The target was a putative pterin-4-alpha-carbinolamine dehydratase from Actinomycetes. The site was a mostly helical surface where hydrophobic side chains mixed with polar and charged ones.

Target sequence: MLSDDEVARALQDLTGWTGDARSISRTWTVKGFNGAVQLANVVAWAANRANHHPDIRIHDYKCVTVTSLTHDEGGTTEHDLALARRLNGILDA

Starting nanobody (VHH): QLQLVESGGGLVQAGGSMRLSCAASRNTDGDFVGWHRQAPGKQRELVAKIIGELIIYADSVKGRFTISRDNTKNTVYLQMNSLKVEDTAVYYCAADDIIEDLEYWGQGTQVTVSS

The two are predicted to dock like this:
Amino acid sequence: MLSDDEVARALQDLTGWTGDARSISRTWTVKGFNGAVQLANVVAWAANRANHHPDIRIHDYKCVTVTSLTHDEGGTTEHDLALARRLNGILDA
Amino acid sequence: QLQLVESGGGLVQAGGSMRLSCAASRNTDGDFVGWHRQAPGKQRELVAKIIGELIIYADSVKGRFTISRDNTKNTVYLQMNSLKVEDTAVYYCAADDIIEDLEYWGQGTQVTVSS
Repeated sequence: MLSDDEVARALQDLTGWTGDARSISRTWTVKGFNGAVQLANVVAWAANRANHHPDIRIHDYKCVTVTSLTHDEGGTTEHDLALARRLNGILDA
Repeated sequence: QLQLVESGGGLVQAGGSMRLSCAASRNTDGDFVGWHRQAPGKQRELVAKIIGELIIYADSVKGRFTISRDNTKNTVYLQMNSLKVEDTAVYYCAADDIIEDLEYWGQGTQVTVSS
């Protein structure tokens, strides 16, 4: 499990991600509800390839928030940061 | 099975424009479809990809290339403007079926930008 300071340092290189030792998250805003559902499917695909699964929340019609933590450790680990890097690699090109 | 056929490549002068087409054998609306390119002696790199409303461009082509989709023709397009010699490559259409986790590639089309 990573400390607040370790997470803060790691997030400096992870555009759009916020969080601390408890969890990390990023929100995307898309054009509409169908786009939000499609983005959630992309996140699910990436999560399966990483073998690490976040909470995915579609909310406010066109927003998708991905929240990642390692439940067995009760907080943020390198697995969560690796997932965030993978998602940014797919979505931010 | 998904088959992808590229067309539209060829020779073009620097500063010119060219449009590539990728015809798919089925509807790909739920697939991550796009273009990669490979210059001789270099690694294949992403150019652009689209799934639904989500569009992603490589930094090297932003503002010059536009990806689009015509679902009535099962075709994805790459409009390439302000072409540079370094855009010379074989361009491949590729699709990821993100539900079945399957990857498909076309045969490629050569784009040559002359100075």

All structures and binding outcomes here came from computation, not experiment. Numbering runs sequentially along each chain, without an antibody scheme.

Initially, the binder's CDR1 residue Phe32 rested against target Val42, Trp45 and Ile90. In CDR2, Ile51 met target Gln38 and Val42, and Ile56 met Leu91 and Ala93. In CDR3, Asp96 touched target Trp45, Ile98 covered Asn41, Val42 and Trp45, and Asp101 made a hydrogen bond to Trp45 and a salt bridge with Arg49.

The first candidate was Gly30Asn/Glu53Ala/Ile99Pro, one mutation in each CDR. Gly30 had grazed target Gln38, Glu53 had brushed Lys31, Gly32 and Gly35, and Ile99 had no stable partner. It outperformed the start by a wide margin in silico and became the best design so far.

The pose shifted, bringing Asn30 and Pro99 against target Trp45 and Ala53 against Asn34. Binder Leu54 reached target Val30, framework Leu46 reached Ala93, Phe32 traded Val42 and Trp45 for Leu91, and Asp96 left Trp45. Proline stiffens a loop and stacks well on aromatic rings, which may have helped, but no mutation was tested alone. All three were carried forward.

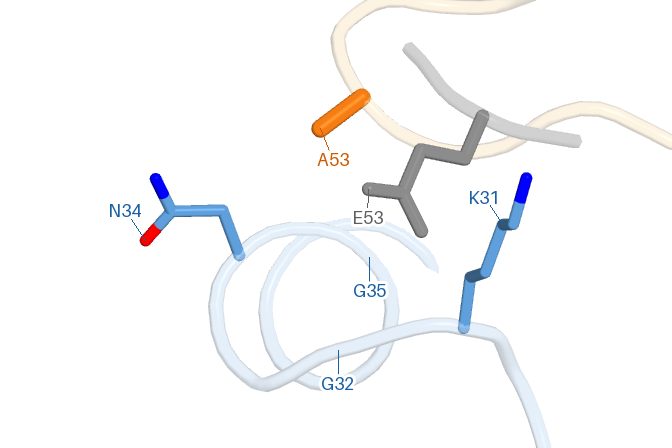
Glu53Ala beside target Lys31, Gly32, Asn34 and Gly35, with the old side chain gray, the new one orange and target residues blue. Throughout, dashed lines are the polar contacts of just the one model drawn; only those that persist from model to model count as bonds in the text.

Ala53Asn/Ala58Leu/Pro99Tyr enlarged two CDR2 alanines, which lay against target Asn34 and near Ala93 respectively, along with the proline on Trp45. The calculation strongly disfavored it. No reliable pose emerged, perhaps because the larger side chains lacked room.

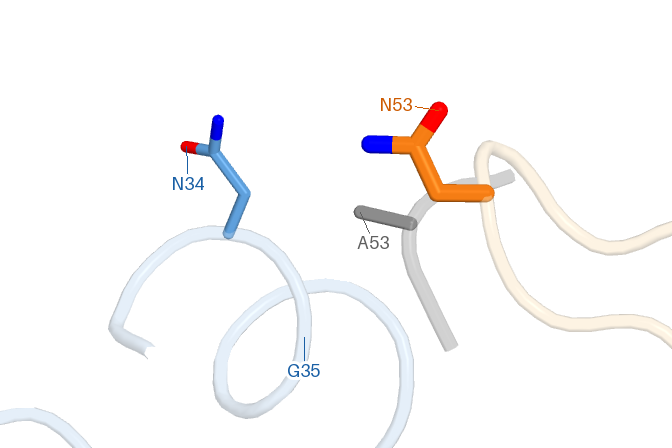
Ala53Asn with target Asn34 and Gly35.

In Ile51Gln/Leu54Asn/Asp101Glu, the old isoleucine had contacted target Gln38, Val42 and Trp45, and the leucine Val30, Gln38 and Leu39. Binder Asp101 had leaned on target Arg49 and formed a salt bridge with Arg86. This candidate was predicted to bind much worse, and its placement was uncertain. Polar amides were probably poor replacements for aliphatic side chains on a largely hydrophobic patch.

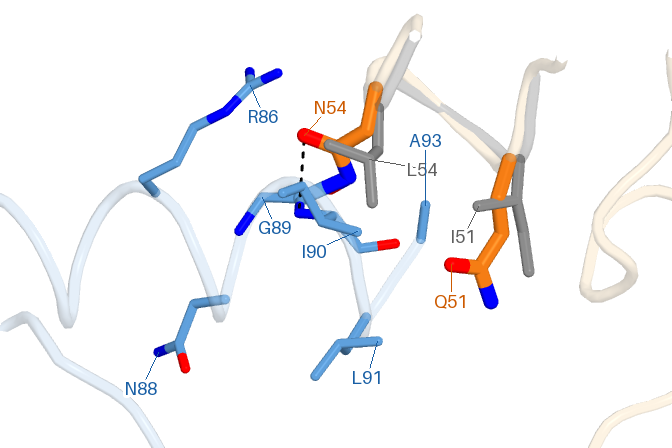
Leu54Asn and Ile51Gln, with target residues including Arg86, Ile90 and Leu91.

Asn30Met/Ile56Tyr/Pro99Gln changed two partners of target Trp45 and the CDR2 isoleucine lying on Leu91 and Ala93. The mutations were expected to reduce affinity sharply. The model gave no dependable contacts, so the lost proline ring and the bulkier tyrosine remained only suspects.

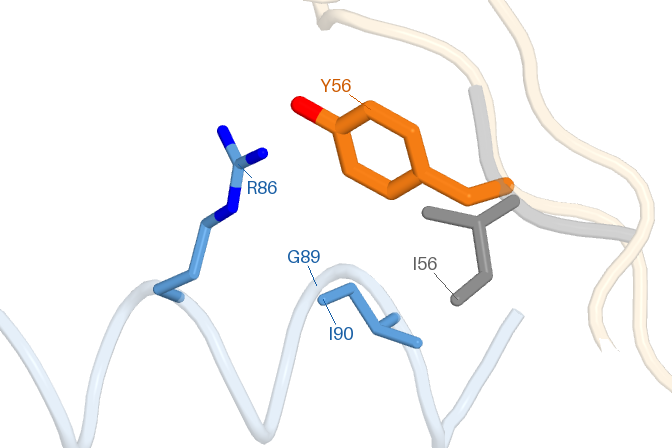
Ile56Tyr shown with target Arg86, Gly89 and Ile90.

Next came Lys49Leu/Ile56Met/Glu100Asp. Lys49 in CDR2 had hydrogen-bonded to the backbone of target Ile90, Ile56 had covered Leu91 and Ala93, and Glu100 in CDR3 had skimmed Arg49. The candidate underperformed badly in silico, with no convincing pose. Leucine's side chain cannot donate a hydrogen bond, which may have been part of the cost.

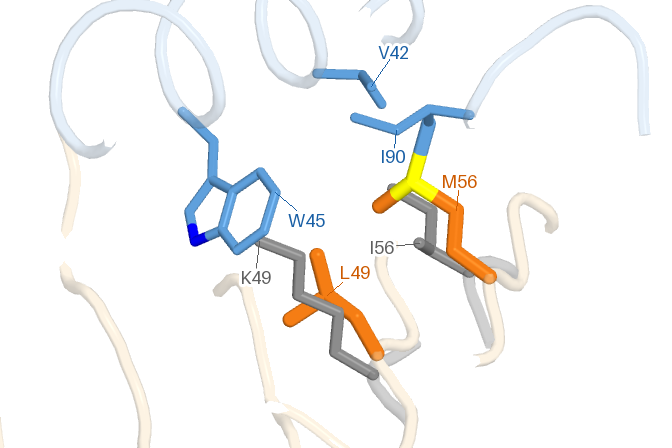
Ile56Met and Lys49Leu with target Val42, Trp45 and Ile90.

Asn30His/Ala53Ser/Ile98Val replaced the asparagine on target Trp45, the alanine on Asn34, and the CDR3 isoleucine spanning Trp45 and Ile90. Predicted binding was far worse, and the complex was poorly defined. Valine is one carbon shorter and might not have spanned that gap, though the other mutations could equally have mattered.

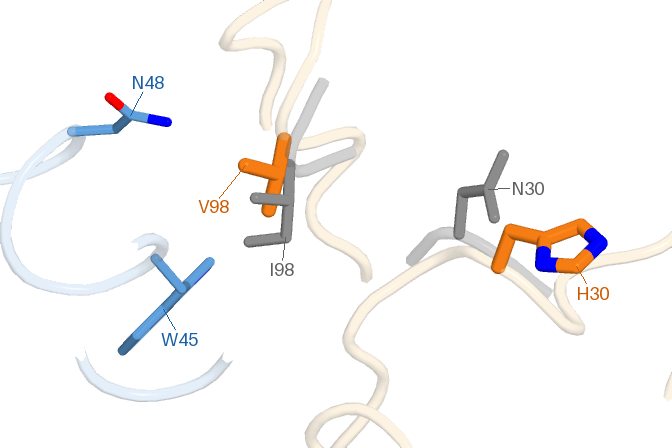
Ile98Val and Asn30His alongside target Trp45 and Asn48.

Lys49Thr/Ile56Val/Glu100Val put short, branched residues where the binder had bonded to the target's Ile90 backbone, covered Leu91 and Ala93, and grazed Arg49. It was heavily disfavored by the calculation and could not be placed reliably. Threonine may have been too short to keep lysine's bond, an explanation consistent with the earlier leucine result.

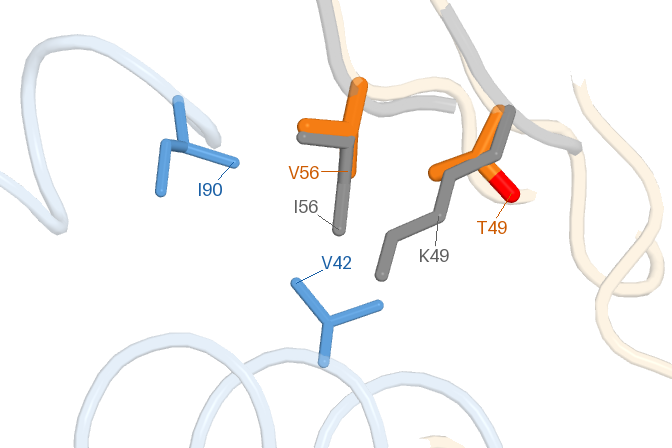
Ile56Val and Lys49Thr with target Val42 and Ile90.

With Leu54Tyr/Asp96Ser/Glu100Asp, an aromatic ring replaced the leucine nestled among target Val30, Gln38 and Leu39. The two CDR3 acids had only brushed target Arg86 and Arg49, respectively. A large drop in affinity was expected, and the pose was doubtful. Together with the asparagine variant, this suggested that both size and hydrophobicity mattered at binder position 54.

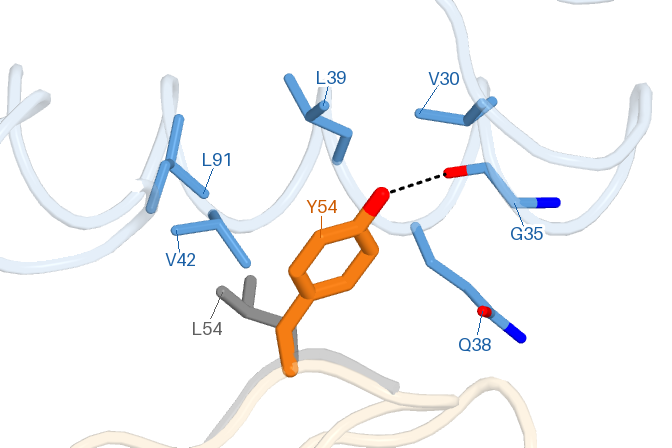
Leu54Tyr among target residues including Val30, Gln38, Leu39 and Val42.

Ala53Pro/Ile98Thr/Asp101Glu altered the alanine at target Asn34, the isoleucine on Trp45 and Ile90, and the acid engaging Arg49 and Arg86. It fell far below the best design so far in silico, without a trustworthy structure. Threonine may have supplied too little nonpolar surface, while proline could have distorted CDR2.

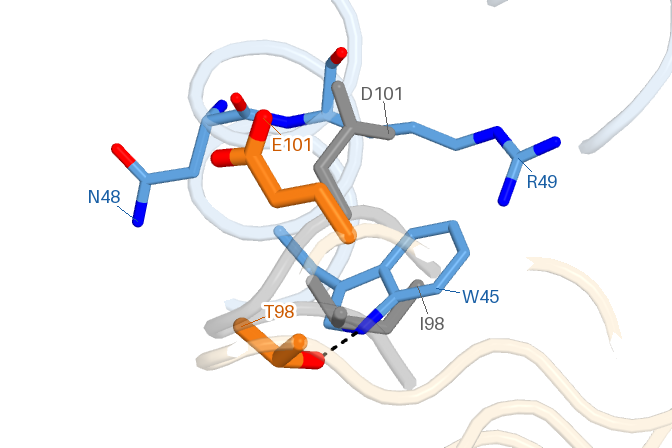
Ile98Thr and Asp101Glu with target Trp45, Asn48 and Arg49.

In Ala53Asp/Ile55Thr/Pro99Glu, acids replaced the residues touching target Asn34 and Trp45, while Ile55 in CDR2 had lacked a regular partner. The candidate was predicted to bind much worse.

Asp53 still met target Asn34, Thr55 grazed Lys31, and Glu99 stayed on Trp45 while adding a backbone hydrogen bond to Arg49. However, binder Asn30 lost target Trp45, Phe32 lost Leu91, and Ile98 lost Ile90. The new bond apparently did not repay the packing lost elsewhere.

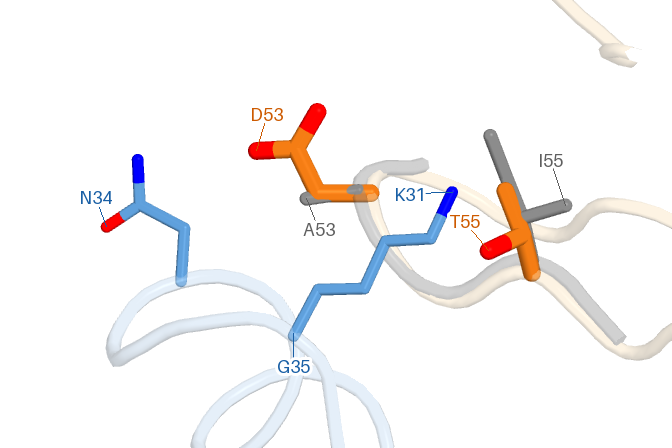
Ala53Asp and Ile55Thr beside target Lys31, Asn34 and Gly35.

Asn30Met/Ala53Tyr/Asp101Gln enlarged the residues at target Trp45 and Asn34 and neutralized the acid paired with Arg86. The calculation disfavored it by a large margin and found no credible pose. Glutamine cannot form a salt bridge, and tyrosine may have crowded the space that alanine had occupied.

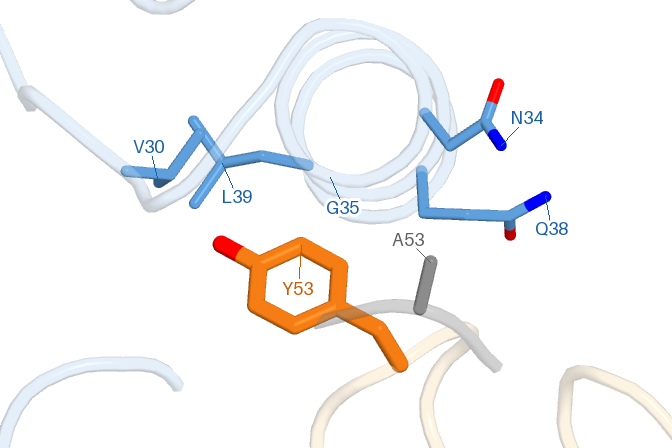
Ala53Tyr with target Val30, Asn34, Gly35, Gln38 and Leu39.

Gly52Leu/Leu54Asn/Pro99Leu changed a CDR2 glycine lightly touching target Gln38, the leucine on Val30, Gln38 and Leu39, and the proline on Trp45. The set was expected to reduce affinity greatly, and the binding geometry was unresolved. Beyond the loss of Leu54's hydrophobic surface, replacing glycine and proline could have reshaped both loops.

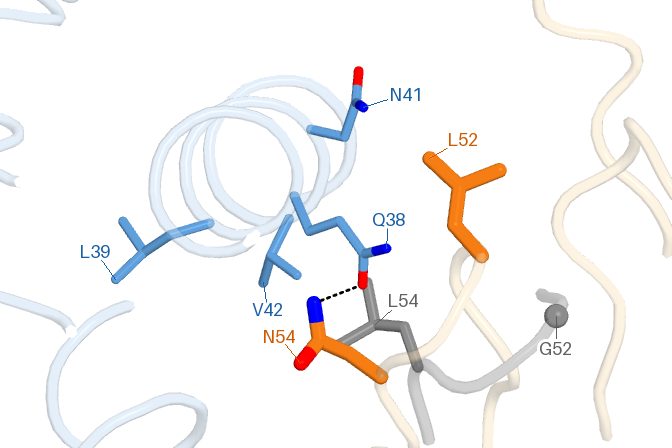
Leu54Asn and Gly52Leu with target Gln38, Leu39, Asn41 and Val42.

Ile51Val/Ile56Gly/Tyr57Phe trimmed three CDR2 side chains. Ile51 had met target Gln38, Val42 and Trp45, Ile56 had met Leu91 and Ala93, and Tyr57 had just reached Ala93. The candidate underperformed markedly in silico. Its pose was too uncertain to interpret, but lost hydrophobic bulk, especially at binder position 56, was a plausible cause.

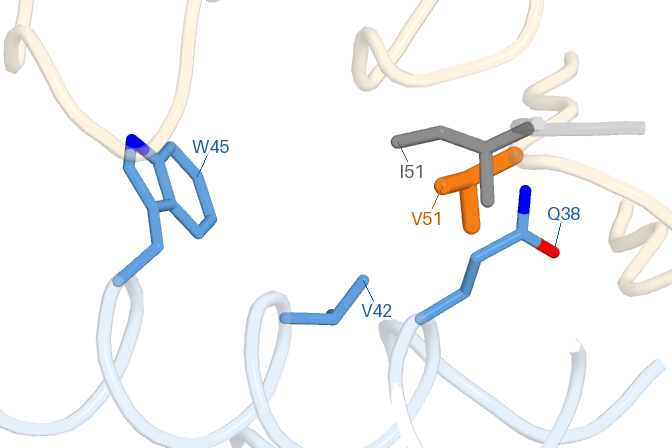
Ile51Val next to target Gln38, Val42 and Trp45.

Asp29Ser/Ala53Gly/Glu100Arg involved a CDR1 acid without lasting contacts, the alanine on target Asn34, and the glutamate skimming Arg49. Its predicted binding was far worse.

Gly53 merely brushed target Gln38, and neither Ser29 nor Arg100 held a contact. Binder Phe32 and Ile56 both came off target Leu91, and Asp101 stopped resting on Arg49. Alanine's methyl group may have helped seat CDR2, whereas glycine could have left it too flexible.

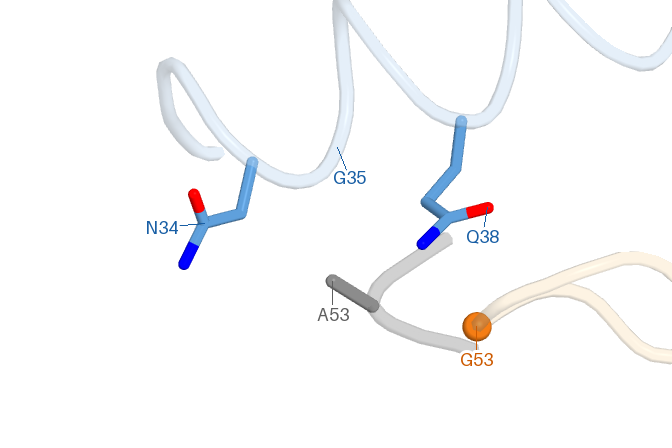
Ala53Gly with target Asn34, Gly35 and Gln38.

Ala53Gly/Ile98Val/Glu100Arg repeated the mutations near target Asn34 and Arg49 while shortening the isoleucine on Trp45 and Ile90. It was strongly disfavored by the calculation, and no dependable complex resulted. Removing carbon from two packing positions might have loosened the fit.

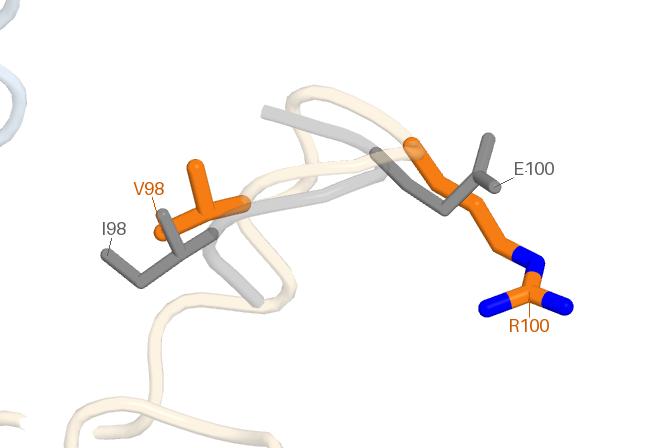
Ile98Val and Glu100Arg, with no target residue close enough to be drawn.

Asp31Met/Asp96Glu/Glu100Arg changed three peripheral acids. Asp31 in CDR1 had no persistent partner, while Asp96 and Glu100 had grazed target Arg86 and Arg49. The combination was expected to enhance affinity and was carried forward as the best design so far.

Met31 and Glu96 made no stable contacts, and Arg100 only skimmed target Arg49. Elsewhere, binder Asp101 gained a salt bridge with target Arg49, and Phe32 exchanged Leu91 for Val42. The mutated residues' own contacts did not explain the gain, which may have come from a subtle repositioning of the loops. Glu100Arg had also appeared in two losing candidates, a reminder not to judge one mutation by a combined result.

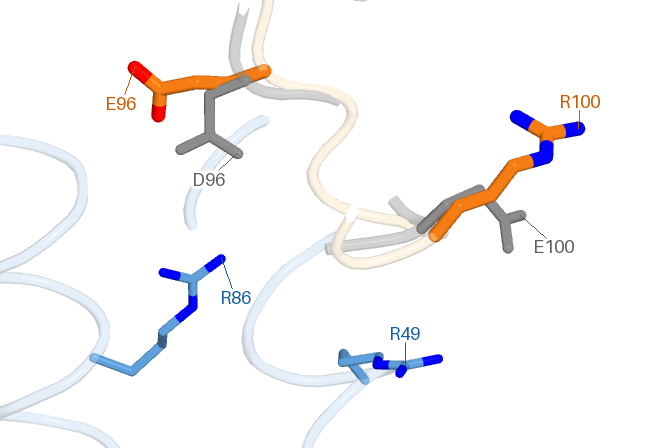
Glu100Arg and Asp96Glu with target Arg49 and Arg86.

On that background came Ala58Tyr/Ile98Phe/Asp101Gln. Ala58 had brushed target Ala93, Ile98 had covered Trp45 and Ile90, and Asp101 had formed salt bridges with Arg49 and Arg86. The candidate was predicted to bind much worse.

Tyr58 remained marginal at target Ala93, and Phe98 kept Trp45 and Ile90 while adding Val42, but Gln101 scarcely reached either arginine. Losing the salt bridges probably outweighed any benefit from the extra aromatic packing.

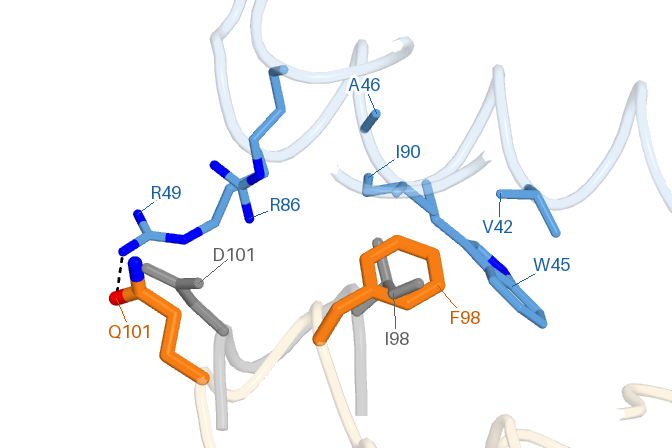
Ile98Phe and Asp101Gln with target residues including Val42, Trp45, Arg49, Arg86 and Ile90.

The best design overall was Gly30Asn/Asp31Met/Glu53Ala/Asp96Glu/Ile99Pro/Glu100Arg. It far outperformed the starting nanobody in silico and had a confidently modelled interface.

Final sequence: QLQLVESGGGLVQAGGSMRLSCAASRNTDNMFVGWHRQAPGKQRELVAKIIGALIIYADSVKGRFTISRDNTKNTVYLQMNSLKVEDTAVYYCAAEDIPRDLEYWGQGTQVTVSS

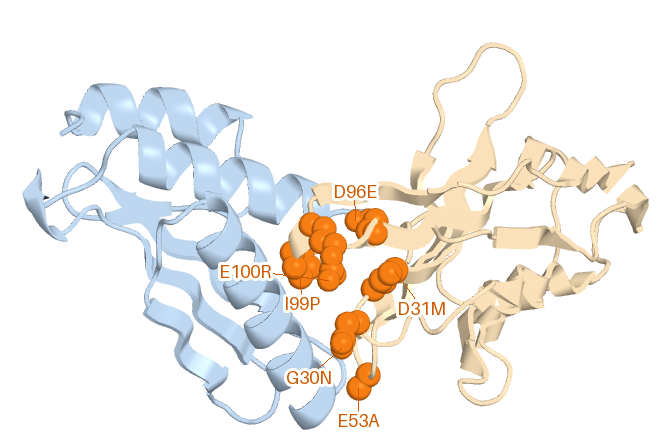
The whole final complex, with the target pale blue, the binder pale orange and side chains that differ from the start as orange spheres.

The predictions favored closely fitted hydrophobic packing supported by polar anchors. Binder Ile51, Ile98 and Pro99 gathered around target Trp45, Phe32 covered Val42 and Ile90, and Leu54 fitted against Val30, Gln38 and Leu39. At the target's C-terminus, binder Ile56 met Leu91 and joined framework Leu46 on Ala93. The preferred anchors were binder Lys49, a long donor reaching the target's Ile90 backbone, and binder Asp101, a short acid pairing with Arg49 and Arg86. Facing target Asn34, a small alanine was preferred at binder position 53.

The calculations disfavored candidates that shrank, enlarged or added polarity to the aliphatic contact residues, replaced Ala53 or Pro99, removed Lys49, or lengthened or neutralized Asp101. Peripheral binder positions 31, 96 and 100 had room for change. Because mutations always came in groups, each of these preferences remained an inference from combined predictions.